User: Which surface does this antibody Fv cover on its target, the OB-fold domain-containing protein of an ATP-dependent RecD2 DNA helicase from Cyanophyceae?

Target: MSTPQSVTTQQVNATPQYETIAGVVERLTFHSEESGYTVARLTRPRTTDLTTIVGSFANIQPGQTLQLTGFWRDHPQHGPQFQVVNYLSLD

Starting Fv: VH: QVQLKQSDAELVKPGASVKISCKASGYVFGHDYMHWVKQKPEQGLDWIGYIDTFNLNAKYNEKFKDKVTLTADKSSSTASMHLNSLTSEDSAVYFCKRISGNRFYWGQGTTLTVSS VL: DILMTQSHKFMSTSVGDRVSITCKASQDISNKLAWYQQKPGRSPKVLIYSATSRVTGVPDRFTGSGSGTDFTLTISNVQSEDLTDYFCQQWYNLPLTFGVGTKLELK

Backbone model:
Amino acid sequence: MSTPQSVTTQQVNATPQYETIAGVVERLTFHSEESGYTVARLTRPRTTDLTTIVGSFANIQPGQTLQLTGFWRDHPQHGPQFQVVNYLSLD
Amino acid sequence: QVQLKQSDAELVKPGASVKISCKASGYVFGHDYMHWVKQKPEQGLDWIGYIDTFNLNAKYNEKFKDKVTLTADKSSSTASMHLNSLTSEDSAVYFCKRISGNRFYWGQGTTLTVSS
Amino acid sequence: DILMTQSHKFMSTSVGDRVSITCKASQDISNKLAWYQQKPGRSPKVLIYSATSRVTGVPDRFTGSGSGTDFTLTISNVQSEDLTDYFCQQWYNLPLTFGVGTKLELK
Repeated sequence: MSTPQSVTTQQVNATPQYETIAGVVERLTFHSEESGYTVARLTRPRTTDLTTIVGSFANIQPGQTLQLTGFWRDHPQHGPQFQVVNYLSLD
Repeated sequence: QVQLKQSDAELVKPGASVKISCKASGYVFGHDYMHWVKQKPEQGLDWIGYIDTFNLNAKYNEKFKDKVTLTADKSSSTASMHLNSLTSEDSAVYFCKRISGNRFYWGQGTTLTVSS
Repeated sequence: DILMTQSHKFMSTSVGDRVSITCKASQDISNKLAWYQQKPGRSPKVLIYSATSRVTGVPDRFTGSGSGTDFTLTISNVQSEDLTDYFCQQWYNLPLTFGVGTKLELK
């Protein structure tokens, strides 16, 4: 159940707002088997550019279809990334 | 509206330590990066580093890594910069700043004066 | 470190004039450059990001151009409130670095 949108373009000490995206892992840019920390590129429906996702994944491989919950943010050097909080394999 | 409110000006003696704080409001603290910048009169701006307010990891400009420690507290929506072993070279105005997409937010600045 | 060079520390102009402030990067930084305005005693304000994109609310007399290593901020029809400091900043690589600034003064 979604929370009513009472804030127009700004939030004042608001509850975190998460989005859900889905796509196919095209490749891993970095993956630590010890921690699960992963930077990967995702192909999404209705987009032409790959999406960079960052998060902790136990088992992630190119070709997997994932549903990801998290939020967008801009890395100071690398630009837009989707920070993953939770994920589900749809395979 | 997004606001970054910094702590008041500080006058301190050489050798001391100081904490400069930056309290955020108007957005979800903990979803992006907080940057810190040093400005000395007539010497321009130096980027000190940033803290990732999601995972609390910091990245430092090499020239400040032994001088500065960056922290953040999600419960108070506050980022802080700790400066140690102060000298007159640390006298400056310090800014916190936040970038979100094409929107740019700066704190009002905190003046630090290190004087014997 | 990427060095950002503004060749003129001071530039003289008159209200109504057109002035161009330059910034040169020591390596190709693509379009990863921002232009700032700073008035005395105030926080910096971003005018242009990604070399050419004007921040919402910035007057259209401010125009950014260039890519790679050579960048220009052009102010057409200079107003009295424009007589202040301008500097560039690259965000291509860490550490983030700034030009030393150009002060625009009344001729």

Reply: It covers the loop around P16 and Y18, strand residues F71, R73, D74 and Q83, and the loop from H75 to Q77. Target residues have no prefix, while H: and L: mark the antibody's heavy and light chains, each numbered sequentially. All structures and outcomes here are computed predictions, with no laboratory measurement behind them.

User: What does H:H31M do in CDR-H1?

Reply: This mutant is predicted to bind better and becomes the parent, the design that substitutions are added to and compared with. Histidine lies against P16, Y18 and F71. Methionine keeps P16 and F71 as the binder repositions, losing a backbone hydrogen bond from H:G101 to D74. A flexible, nonpolar chain may suit those two rings better.

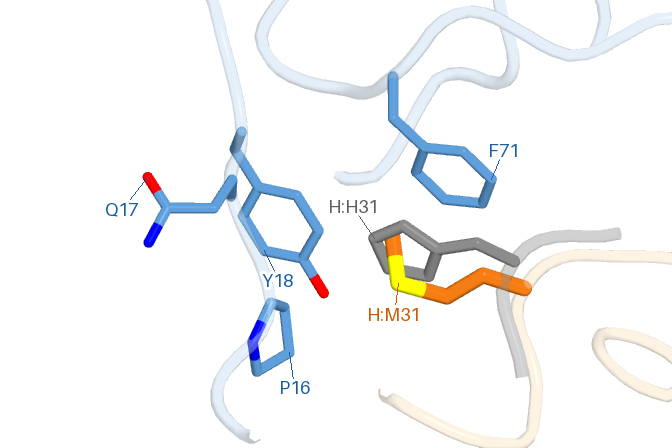
H:H31M is shown near P16, Y18 and F71, with the old side chain gray, the new one orange and target residues blue. In every panel, a dashed line is a polar contact in that particular model; the discussion ignores those that don't recur across predictions.

User: What about H:G30T with H:M31F?

Reply: The pair ranks lower. Threonine grazes F71 and R73, where glycine has no stable contact. Phenylalanine keeps methionine's partners and adds Y18 and a backbone hydrogen bond to R73, so the contacts don't explain the decline.

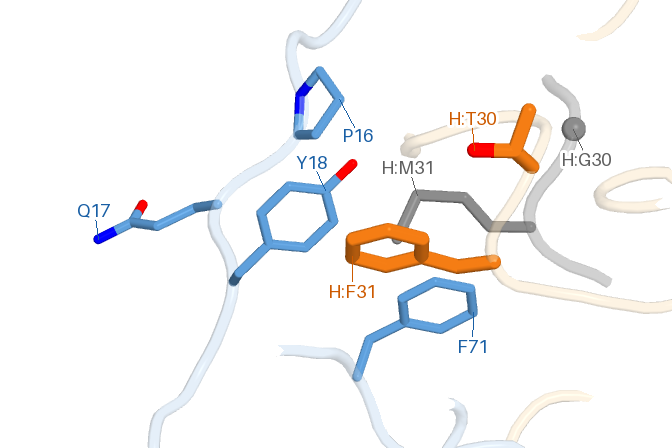
H:G30T and H:M31F appear with P16, Y18 and F71.

User: And H:D32S with H:Y33K?

Reply: Predicted binding is far weaker, and the binder cannot be placed reliably. In the parent, H:D32 brushes R73 and H:Y33 rests against R73, H75 and P76. Trading an acid and a ring for serine and a positive charge could be unfavorable beside arginine.

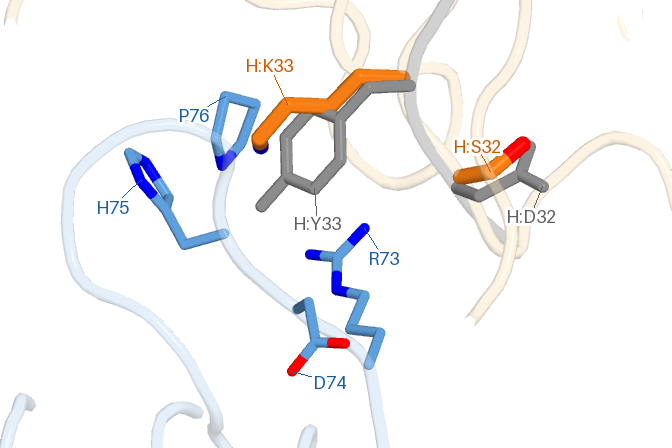
H:D32S and H:Y33K are laid onto the parent's pose beside R73, H75 and P76.

User: How does H:F54E fare in CDR-H2?

Reply: It ranks far lower, with its position on the target uncertain. Phenylalanine sits against F71 and Q83. Glutamate probably fails to replace that flat, nonpolar surface, and its charge would be costly to bury.

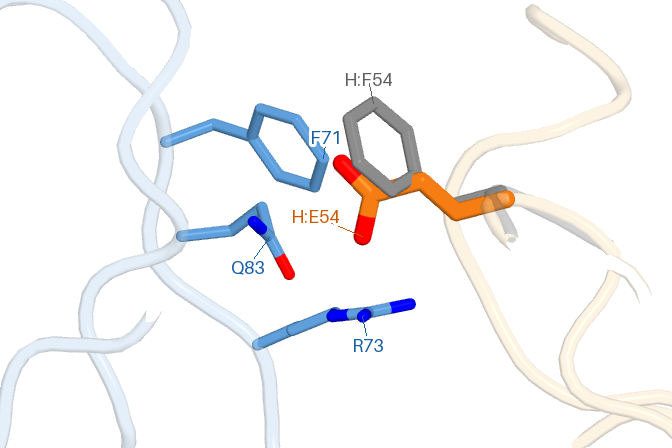
H:F54E is overlaid on the parent's pose near F71, R73 and Q83.

User: Suppose H:M31Y and H:D32Y go in together?

Reply: That mutant is predicted to bind much worse. H:Y31 retains P16 and F71 and adds a hydrogen bond to the Q17 backbone, while H:Y32 loses aspartate's light touch on R73. The missing acid or crowding by adjacent rings might be responsible.

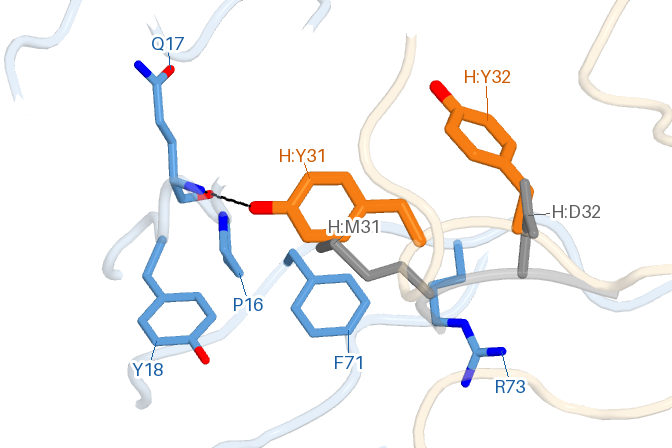
H:M31Y and H:D32Y are drawn with P16, Q17, F71 and R73.

User: What happens with H:M31H and H:F54Y?

Reply: Predicted binding is weaker. Tyrosine keeps phenylalanine's contacts with F71 and Q83. The binder moves, histidine regains Y18, and both H:Y33 and the H:G101 backbone reach D74 again. Undoing the earlier methionine substitution could be enough to account for the loss.

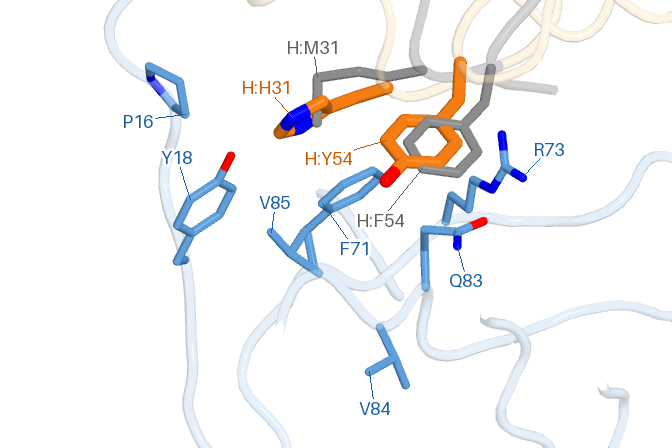
H:M31H and H:F54Y are shown among P16, Y18, F71 and Q83.

User: And H:M31H with H:G101V in CDR-H3?

Reply: This one ranks far lower. The binder settles differently: position 31 trades P16 for Y18, and H:V28 loses A14. H:V101 forms a backbone hydrogen bond to D74 that the parent's glycine lacks. The drop exceeds the original gap between histidine and methionine, suggesting that valine adds a cost, perhaps by stiffening the loop.

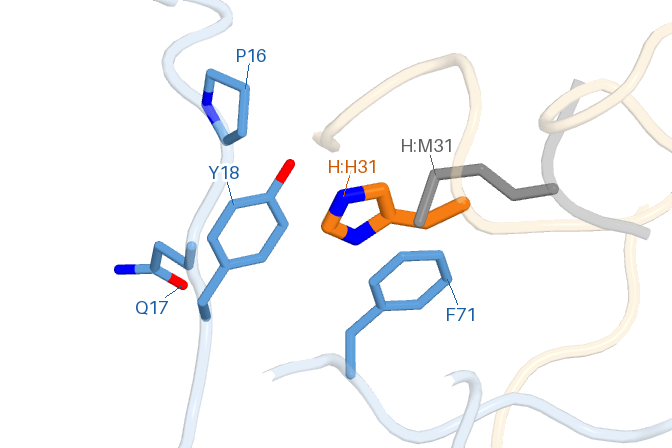
H:M31H appears beside P16, Y18 and F71.

User: What of H:Y50T with L:L94F?

Reply: Together they are predicted to bind worse, in an altered orientation. Tyrosine in CDR-H2 leans on P76, which threonine only skims, while phenylalanine in CDR-L3 meets Q77 as leucine does. Aromatic rings stack well on proline, so losing one is a plausible cause, though it isn't isolated.

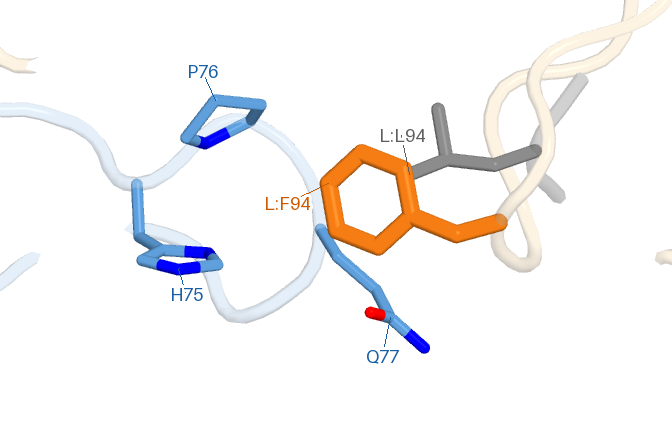
L:L94F is drawn near H75, P76 and Q77.

User: How do H:V28Y and H:Y33F compare with the parent?

Reply: Predicted binding is stronger, and both carry forward. The partners stay the same: A14, T15 and P16 for position 28, and R73, H75 and P76 for position 33. Tyrosine may cover its loop more fully than valine, or phenylalanine may avoid burying a hydroxyl; their contributions can't be separated.

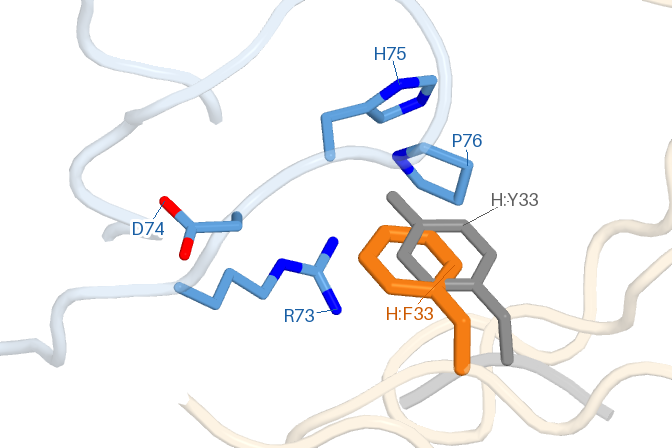
H:Y33F is shown with R73, D74, H75 and P76.

User: What follows from H:D32E with H:Y50S?

Reply: The mutant ranks much lower. Serine loses both tyrosine's contact with P76 and the hydrogen bond it makes to H75 in this parent. Glutamate keeps the charge but no longer grazes R73. L:N93 gains a hydrogen bond to Q77, which apparently cannot compensate.

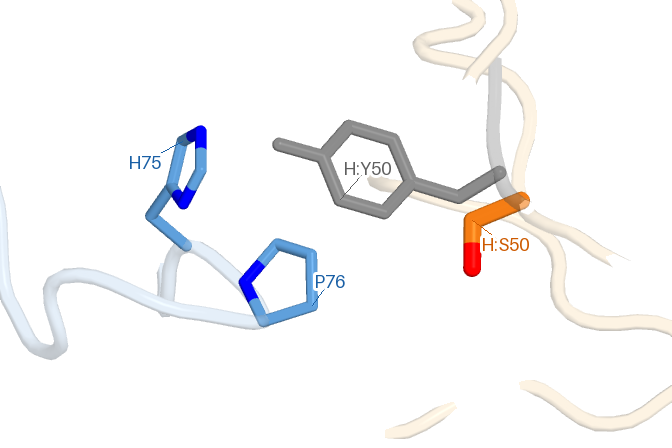
H:Y50S appears next to H75 and P76.

User: And H:Y50F with H:K59M?

Reply: This pair is predicted to bind better and becomes the parent. Phenylalanine stays against P76 but gives up the H75 hydrogen bond. Methionine reaches Q77, whereas lysine has no lasting contact. The ring at position 50 seems to matter more than its hydroxyl, although either substitution could supply the gain.

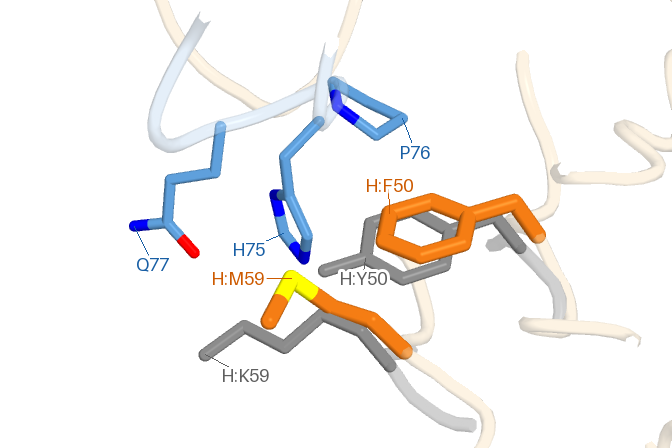
H:Y50F and H:K59M are drawn with H75, P76 and Q77.

User: What do L:Y92F and L:N93K do in CDR-L3?

Reply: Predicted binding is essentially unchanged, so the parent stays. Neither position engages the target consistently before or after, which probably explains the tolerance for a lost hydroxyl and an added charge.

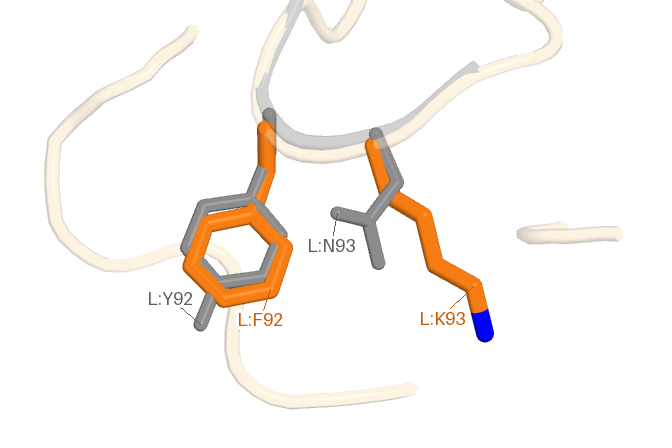
L:Y92F and L:N93K are shown with no target residue close enough to draw.

User: What about H:D52T alone?

Reply: It ranks far lower and has no dependable placement. This CDR-H2 aspartate forms a salt bridge with R73. Neutral threonine cannot supply the opposite charge, so the bridge looks like an anchor.

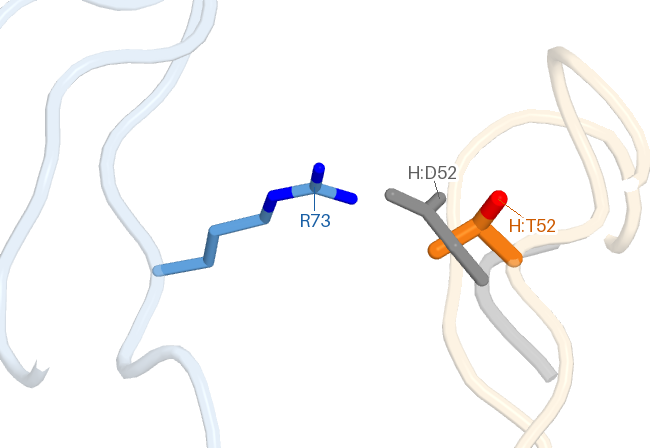
H:D52T is laid onto the parent's pose beside R73.

User: How do H:Y28E and H:M31E fare?

Reply: Much weaker binding is predicted, and how the mutant would dock is unclear. The parent's tyrosine covers A14, T15 and P16, and its methionine now touches P16, Y18 and F71. This largely nonpolar patch likely offers two carboxylates little in return for shedding water.

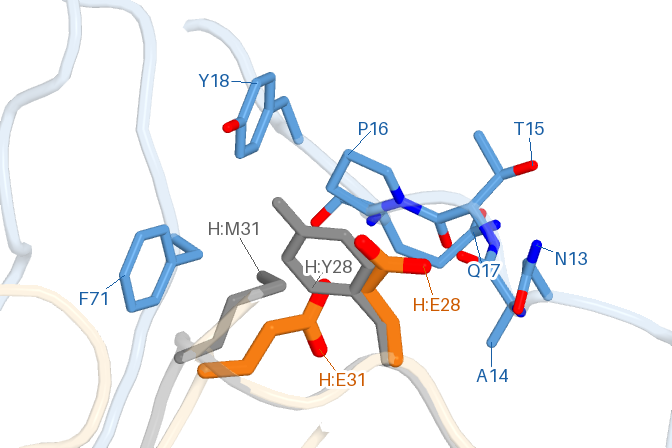
H:Y28E and H:M31E are overlaid on the parent's pose near A14, P16, Y18 and F71.

User: And H:Y27D with H:F50I?

Reply: That combination is predicted to bind far worse. Aspartate brushes V12 and N13, while tyrosine has no regular target contact, and isoleucine still meets P76. The contacts leave the drop unexplained. H:Y27 may support the shape of CDR-H1, or a branched chain may fit proline less well than a ring.

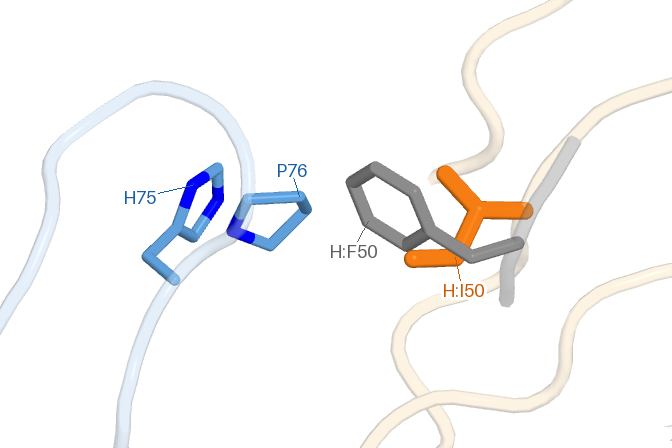
H:F50I is drawn beside H75 and P76.

User: What does H:F54Y do by itself?

Reply: It ranks about level with the parent, which is retained. Both rings lie against F71, Q83 and V85, so the hydroxyl seems tolerated. That points to histidine as the likelier cause of the earlier H:M31H and H:F54Y decline, though the parent differs.

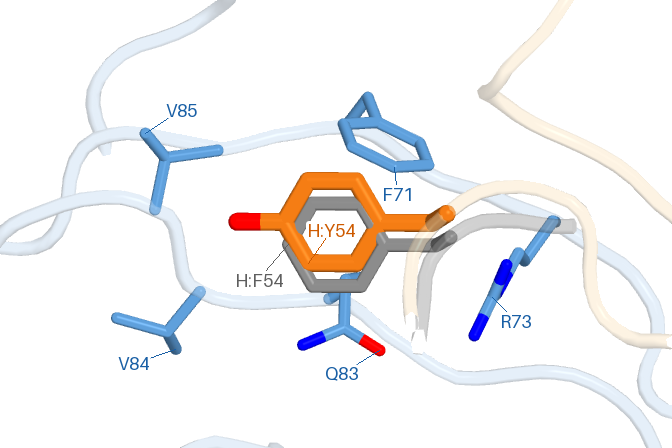
H:F54Y appears with F71, Q83 and V85.

User: What happens with H:D52Y?

Reply: Predicted binding is far weaker, with no trustworthy arrangement of the complex. Tyrosine removes the charge that pairs with R73. Since a small and a large neutral replacement both fare badly, the lost salt bridge is the simplest explanation.

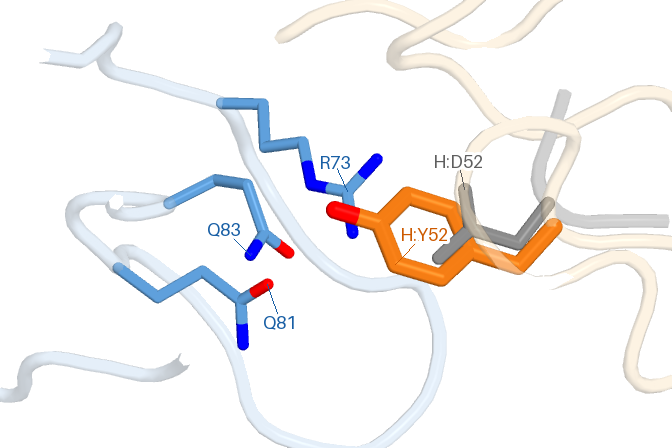
H:D52Y is laid onto the parent's pose near R73, Q81 and Q83.

User: Which design is best overall?

Reply: The one carrying H:V28Y, H:H31M, H:Y33F, H:Y50F and H:K59M. It is predicted to bind far better than the starting Fv, with moderate confidence in the modelled interface.

Final Fv: VH: QVQLKQSDAELVKPGASVKISCKASGYYFGMDFMHWVKQKPEQGLDWIGFIDTFNLNAMYNEKFKDKVTLTADKSSSTASMHLNSLTSEDSAVYFCKRISGNRFYWGQGTTLTVSS VL: DILMTQSHKFMSTSVGDRVSITCKASQDISNKLAWYQQKPGRSPKVLIYSATSRVTGVPDRFTGSGSGTDFTLTISNVQSEDLTDYFCQQWYNLPLTFGVGTKLELK

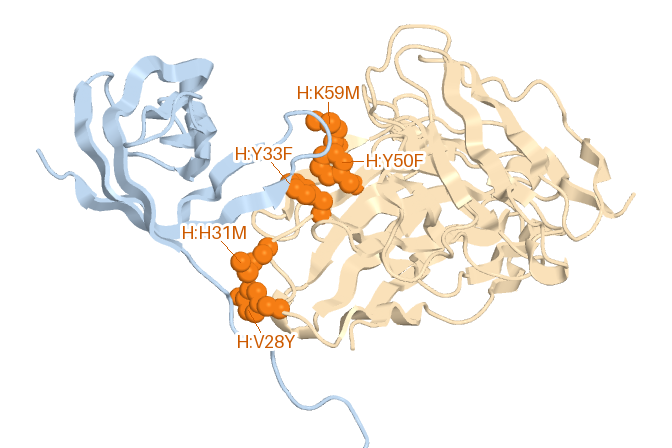
The final complex shows the target in pale blue, the binder in pale orange and side chains that differ from the start as orange spheres.

User: What does this target want from a binder?

Reply: The predictions favor one charge pair amid nonpolar contacts, mostly from CDR-H1 and CDR-H2. Single substitutions give the clearest evidence: H:D52 opposite R73, phenylalanine or tyrosine at H:54 against F71, Q83 and V85, and methionine over histidine at H:31 beside P16 and F71.

Paired substitutions suggest, less firmly, aromatic rings at H:33 and H:50 around P76, which H:H35 also touches, tyrosine at H:28 along A14 to P16, and methionine at H:59 joining L:L94 at Q77.

The predictions argue against removing the H:52 charge, placing glutamate on the nonpolar patches or shrinking H:50. Changes to H:Y27, H:D32 and H:G101 also warrant caution, though each occurs only alongside another substitution. Extra hydrogen bonds alone do not reliably strengthen predicted binding.